Nanobody variants against a Legionellaceae acyl carrier protein

Target, acyl carrier protein: MKITDEELKKIISKLSGSKADDIQDDTALIEDLHLDSLKIVELLAILSEEYQLEVSEEDAMNFHTYKDLYDFTQA

Starting nanobody: EVQLLESGGGEVQPGGSLRLSCAASGFTASTAFMSWYRQAPGKQREWVSTIFTEGFISYAESVKGRFTISRDNAKNTLYLQMSSLRAEDTAVYYCARKDLTLRPSGLEYKVVWGQGTLVTVKP

Predicted structure:
């Protein structure tokens, strides 16, 4: 099942400490949310286990904003 | 030395409940991805649930609403509360610490396994 926008923002909120309502399409995962590499790996692990979404290192290099990530989850 | 020791397995009637425990030693369980897996006779080991370092929890669809994973940080112990048990839940249940590395081909998991604890749901 594909993740919803609401579900993805809840996960990111829990990992970053930011409010889900403050996450917008142009929100930068690292610069705005301060997600370090360990939190990014944890995010990808959650997506793999809960949503069966497989992410390569090359894919992850292209996730700069929330929209980049959300669009990837919908492909 | 990292060690995981499961306990709490046993025989139970359909609809019954059990709580499994996994005592962790050699590391702090709250700093790792901790999971329960199970393996029924003649079947592959299957993922059941994970609790992540920041407290997010995931469940396999077959156990959602019936099983609850939790962690007691003071006791360095992982739990699986099982309720509404069914015959298909009969399996050896394993505690696991998972270490992840992102590779060009995707996520790679290195797993430390416990010895397992048997849960039998009587027909």
């Amino acid at each position: 099942m594909k993740i919803t926008d609401e579900e993805l923002k809840k996960i990111i909120s829990k990992l970053s400490g930011s409010k889900a309502d403050d996450i917008q399409d142009d929100t930068a995962l690292i610069e705005d949310l301060h997600l370090d590499s360990l939190k990014i790996v944890e995010l990808l692990a959650i997506l793999s286990e809960e949503y069966q979404l497989e992410v390569s290192e090359e894919d992850a290099m292209n996730f700069h904003t929330y929209k980049d990530l959300y669009d990837f989850t919908q492909a | 030395e990292v060690q995981l020791l499961e306990s709490g397995g046993g025989e139970v009637q359909p609809g019954g409940s059990l709580r499994l425990s996994c005592a962790a030693s050699g590391f702090t369980a709250s700093t790792a991805f901790m999971s329960w897996y199970r393996q029924a006779p003649g079947k592959q080991r299957e993922w059941v649930s994970t609790i992540f370092t920041e407290g997010f929890i995931s469940y396999a669809e077959s156990v959602k609403g019936r099983f609850t994973i939790s962690r007691d940080n003071a006791k360095n112990t992982l739990y699986l509360q099982m309720s509404s048990l069914r015959a298909e839940d009969t399996a050896v249940y394993y505690c696991a610490r998972k270490d992840l590395t992102l590779r060009p081909s995707g996520l790679e998991y290195k797993v430390v396994w416990g010895q397992g604890t048997l849960v039998t749901v009587k027909p």

The site was a mostly helical surface where the target's hydrophobic V41, L44, A45 and I46 lay beside its acidic E42, E49 and E50. The nanobody's CDR2 covered E42 and I46 and reached I11 and L15, while CDR3 lay across V41, L44 and A45 and extended to S56 and E57. Binder F33 rested on target E42 and A45, and binder K64 and K98 formed salt bridges with target E50 and E49, respectively.

All structures here were generated by a model, and effects on binding were predicted from them rather than measured. Numbering is sequential along each chain and follows no antibody scheme. Every mutation was in the nanobody, and each variant was built on and compared with the current lead, initially the starting design.

1. L100V, in CDR3, was strongly favored by the calculation and became the current lead. Leucine had touched target V41 and A45, whereas valine kept only V41, and a backbone hydrogen bond between binder R103 and target E57 disappeared. These losses do not explain the gain, though the shorter side chain may have fitted more comfortably against the helix.

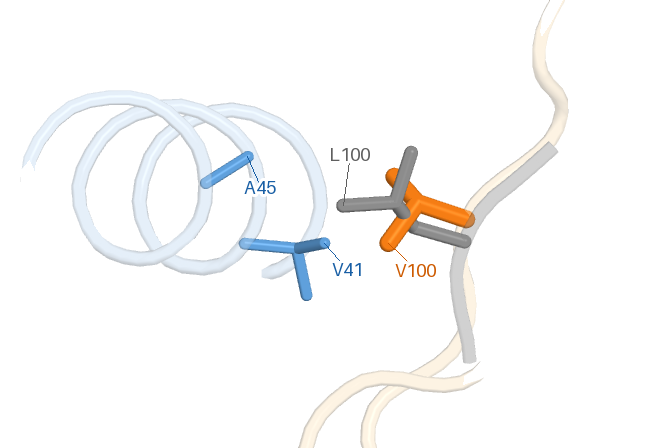
L100V beside target V41 and A45, with the old side chain in gray, the new one in orange and target residues in blue. In every panel, a dashed line is a polar contact in that particular model; the text goes by what most predictions agree on, which may be fewer bonds.

2. T53S and E54N, together in CDR2, scored far below the current lead. Serine preserved threonine's hydrogen bonding to target E42. Asparagine kept the backbone bond to E42 and the contact with target L15 but lost target K39, while binder S58 switched its hydrogen bond from target E49 to E50. Removing a negative charge near K39 may have hurt, but the two mutations were not separated.

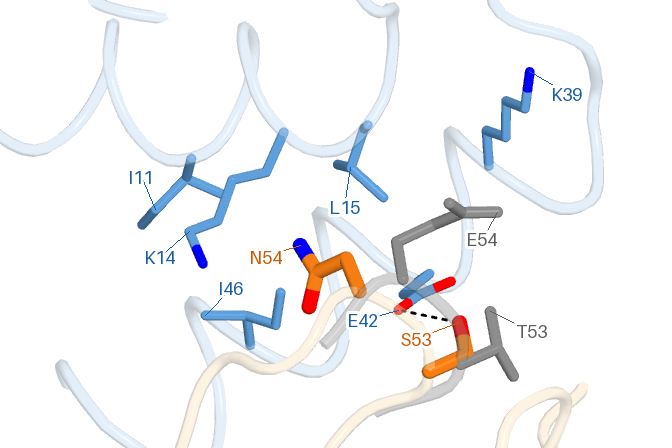
T53S and E54N with target I11, K14, L15, K39, E42 and I46.

3. G55N made the nanobody much less likely to bind, by the model. This CDR2 glycine had only grazed target K14, and the variant could not be placed reliably on the target. The loop may need a backbone shape that glycine adopts easily, or may lack room for a side chain.

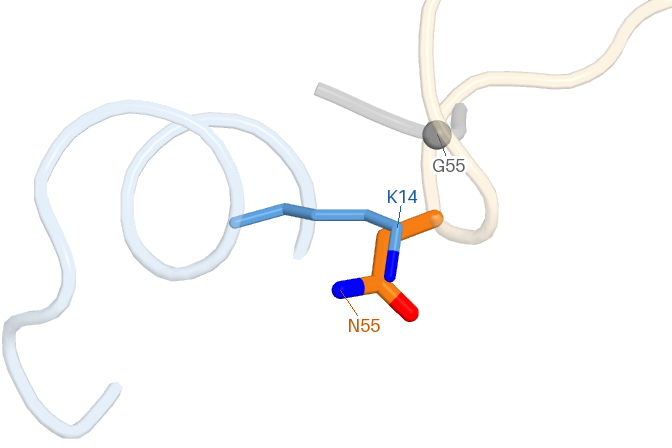
G55N near target K14, with the variant superimposed on the earlier design's pose.

4. R103Q scored level with the current lead and was not kept. The CDR3 arginine had made only glancing contact with target S56 and E57, and glutamine just brushed E57. The positive charge appeared to contribute little, despite the nearby acid.

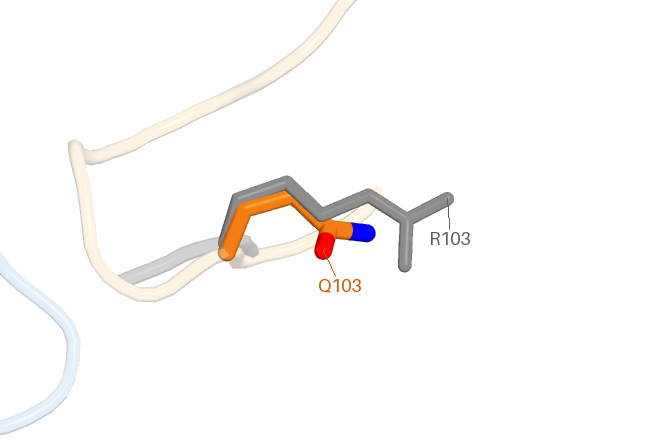
R103Q, with no target residue near enough to be drawn.

5. The calculation favored A29I with F56Y, and both were carried forward. Position 29, in CDR1, had no consistent target contact before or after. In CDR2, tyrosine retained phenylalanine's packing against target I11 and I46, added K14, and hydrogen-bonded to E50, which the old ring had simply touched. Elsewhere, binder E54 lost target K39 and lay close to the similarly charged E42, and binder T50 and S58 gave up some contact with target E49. The new hydroxyl offered a possible explanation, but this pair could not establish which mutation helped.

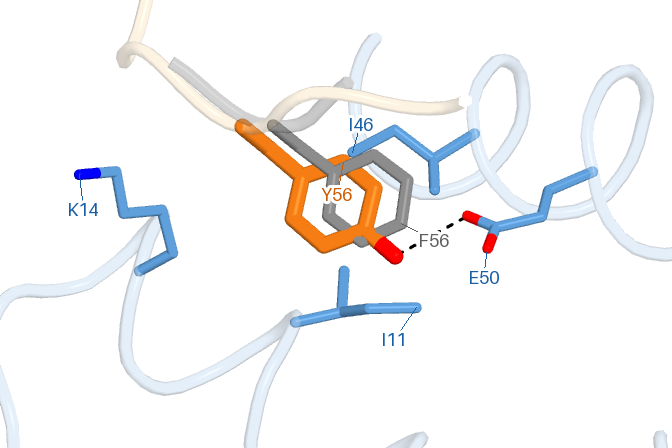
F56Y among target I11, K14, I46 and E50.

6. F52Y scored above the current lead and replaced it. The CDR2 ring stayed against target E42, A45 and I46, while its contact with E49 became a hydrogen bond. Binder S58 also gained a hydrogen bond to target E50. Tyrosine probably suited this spot because it could cover a hydrophobic patch and offer a donor to the carboxylate at its edge.

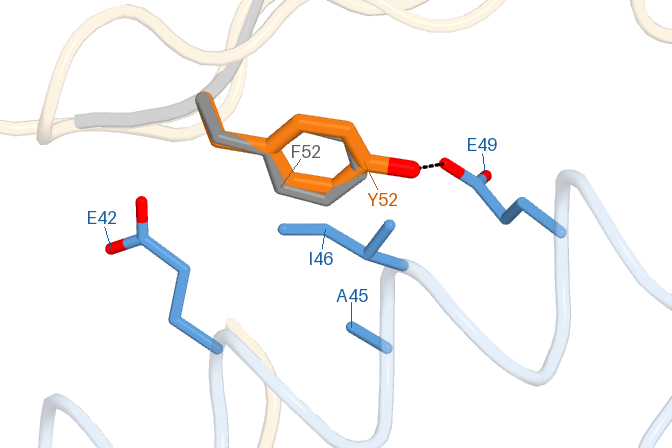
F52Y against target E42, A45, I46 and E49.

7. T53S combined with E54D was disfavored by the calculation. Serine bonded to target E42 through its side chain, where threonine had used its backbone. Aspartate formed a salt bridge with target K39, but lost glutamate's packing against L15 and E42 and its backbone bond to E42, while remaining near that residue's negative charge. The salt bridge apparently did not offset the losses, although neither mutation could be blamed alone.

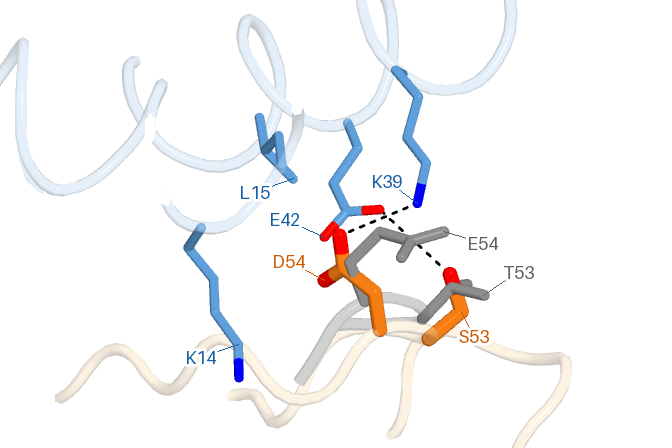
T53S and E54D with target K14, L15, K39 and E42.

8. P104R, in CDR3, left predicted binding essentially unchanged and was set aside. Arginine, like proline, only skimmed target S56 and E57, and it formed no salt bridge. The backbone bond from binder R103 to target E57 returned without evident benefit.

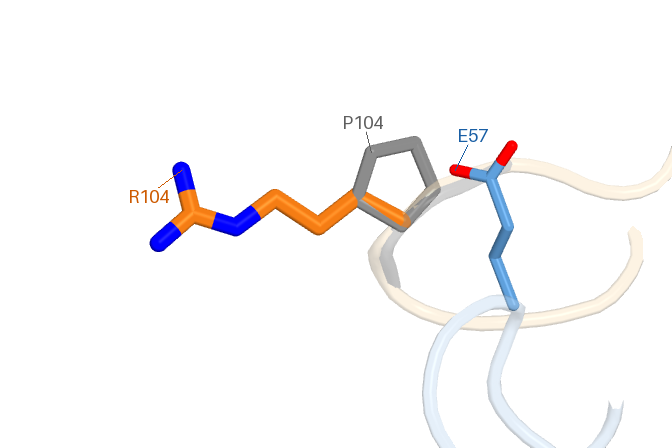
P104R beside target E57.

9. With Y52H and G55W, the design scored far below the current lead. No dependable binding pose emerged, so the new contacts were unknown. Histidine replaced a tyrosine that had covered target E42, A45 and I46 and bonded to E49, while tryptophan added bulk where glycine had lightly touched target K14 and E42. Either could have been responsible, though the result echoed G55N.

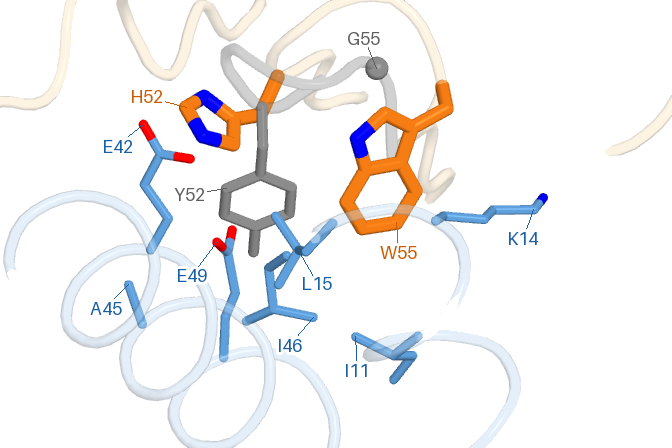
Y52H and G55W with target residues including K14, E42, A45, I46 and E49.

10. F33Y with P104G was neither favored nor disfavored, and the current lead stood. The CDR1 tyrosine kept the packing against target E42 and A45 and added a hydrogen bond to the E42 backbone. Glycine made a backbone bond with target E57, binder W47 bonded to target E49, and binder E54 no longer held its charge close to E42. These apparent gains brought no net advantage, perhaps because burying polar groups and loosening a loop carry costs.

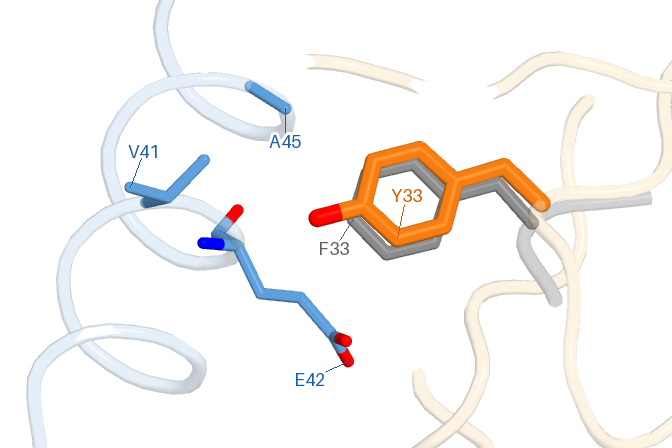
F33Y beside target V41, E42 and A45.

11. V100S and G106Y, both in CDR3, were strongly disfavored by the calculation. Serine scarcely reached target V41, against which valine had packed, and tyrosine stayed as marginal to target V55 and S56 as glycine had been. Binder L107 lost target L44, although binder residues 102 to 104 gained contacts with S56 and E57. Poorer hydrophobic packing was a plausible cause, with each mutation's share unresolved.

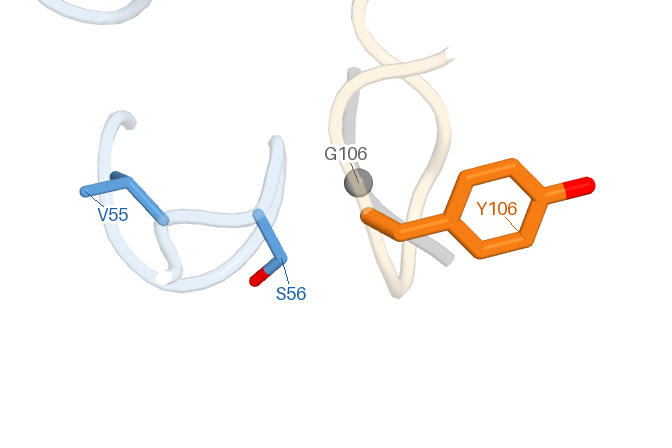
G106Y near target V55 and S56.

12. T53N left the design less likely to bind, by the model. The backbone hydrogen bond to target E42 persisted, so the contacts did not account for the decline. Threonine's branched side chain may have supported the shape of CDR2 better.

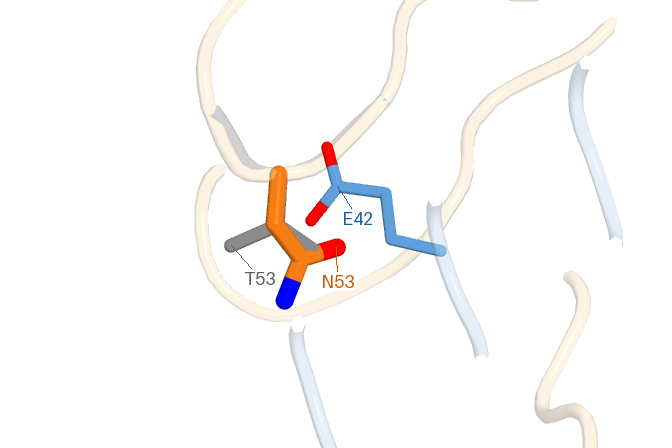
T53N beside target E42.

13. The reversion Y56F scored about the same as the current lead, which kept its tyrosine. Phenylalanine maintained the packing against target I11, K14 and I46 without the hydrogen bond to E50. The ring therefore seemed to matter more than the hydroxyl, at least with binder Y52 present. This left open a contribution from A29I in variant 5.

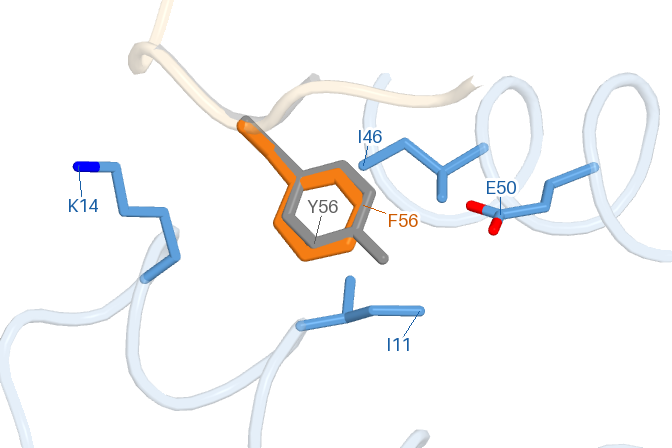
Y56F among target I11, K14, I46 and E50.

14. L107I made no appreciable difference to the calculation and was not adopted. Leucine had contacted target L44 and A45, while isoleucine held only L44. Binder L102 shifted from target L44 to S56, and binder W47 and R103 gained hydrogen bonds to target E49 and E57, respectively. CDR3 seemed able to accommodate a differently branched hydrophobic residue here.

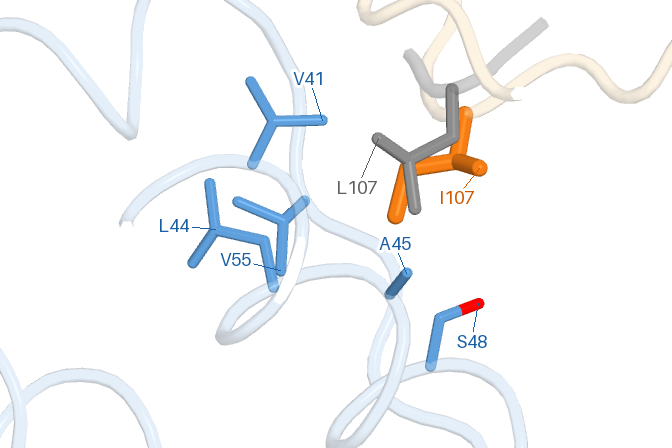
L107I with target V41, L44, A45, S48 and V55.

15. Y52F paired with L102I scored below the current lead. Phenylalanine still covered target E42, A45 and I46 but could not hydrogen-bond to E49. Isoleucine kept target E57 and traded L44 for S56, and binder W47 and R103 gained the same bonds as in variant 14. The decline agreed with the advantage of tyrosine in variant 6, leaving the separate effect of L102I unknown.

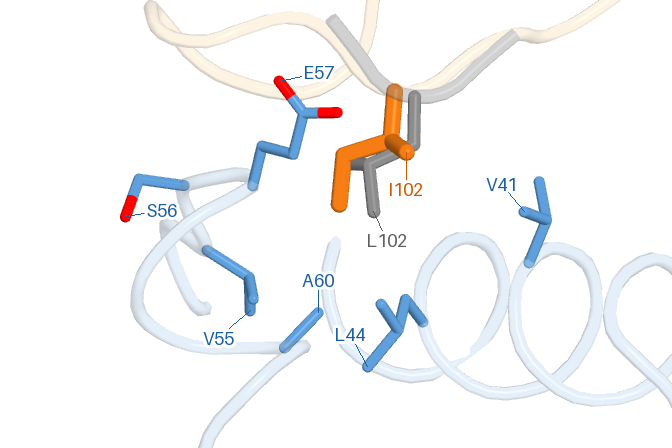
L102I with target V41, L44, V55, S56, E57 and A60.

16. G106L and L107D together made binding much less likely, by the model. Neither new residue held a lasting contact with the target. Position 106 lost its faint touch on target V55 and S56, position 107 lost its packing against L44 and A45, and binder T53 lost its backbone bond to target E42. Aspartate was probably a poor match for a hydrophobic patch on an acidic surface, though added bulk at 106 may also have disturbed the loop.

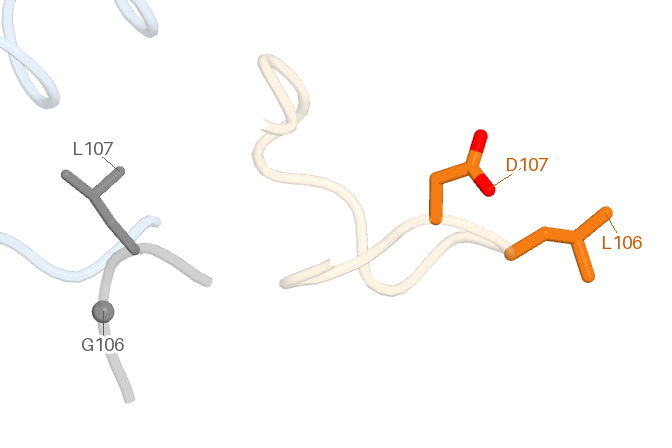
G106L and L107D, with the old binder superimposed on the new pose and no target residue near enough to be drawn.

The best design overall was variant 6, carrying A29I, F52Y, F56Y and L100V. It scored far above the starting nanobody, and its interface was predicted with confidence.

Final nanobody: EVQLLESGGGEVQPGGSLRLSCAASGFTISTAFMSWYRQAPGKQREWVSTIYTEGYISYAESVKGRFTISRDNAKNTLYLQMSSLRAEDTAVYYCARKDVTLRPSGLEYKVVWGQGTLVTVKP

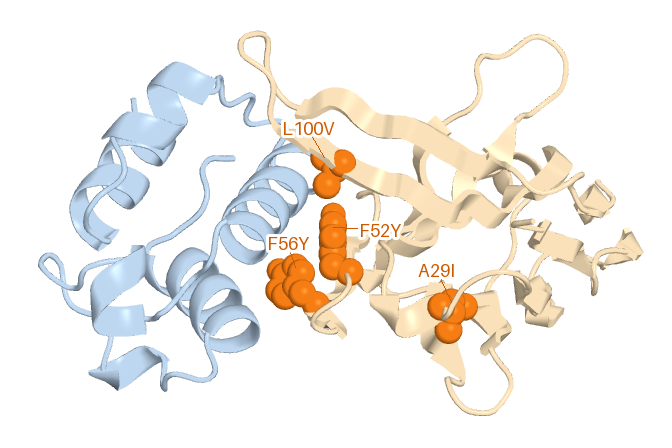
The final complex, with the target in pale blue, the nanobody in pale orange and the side chains that differ from the start as orange spheres.

Against this target, the predictions favored a binder that covered the hydrophobic helical surface and supplied polar partners to the acids around it. In CDR2, that meant tyrosine at 52, lying over target A45 and I46 and bonding to E49, and either tyrosine or phenylalanine at 56, against target I11, K14 and I46. Binder T53 and E54, whose backbones held target E42, were preferred to the replacements tried. Binder F33 covered target E42 and A45, while W47, T50 and K98 met target E49, and S58 and K64 met target E50. The latter five binder residues were never varied, so their importance was untested.

In CDR3, the predictions favored a compact hydrophobic valine at 100 against target V41, and leucine or isoleucine at 107 against target L44, with binder L102 alongside. They argued against replacing binder G55 and, on the evidence of paired mutations only, against polar residues at 100 or 107 combined with bulk at 106. Changing the charge at binder 103 or 104 made little difference, and an extra hydrogen bond or salt bridge was not in itself a reliable sign of better predicted binding.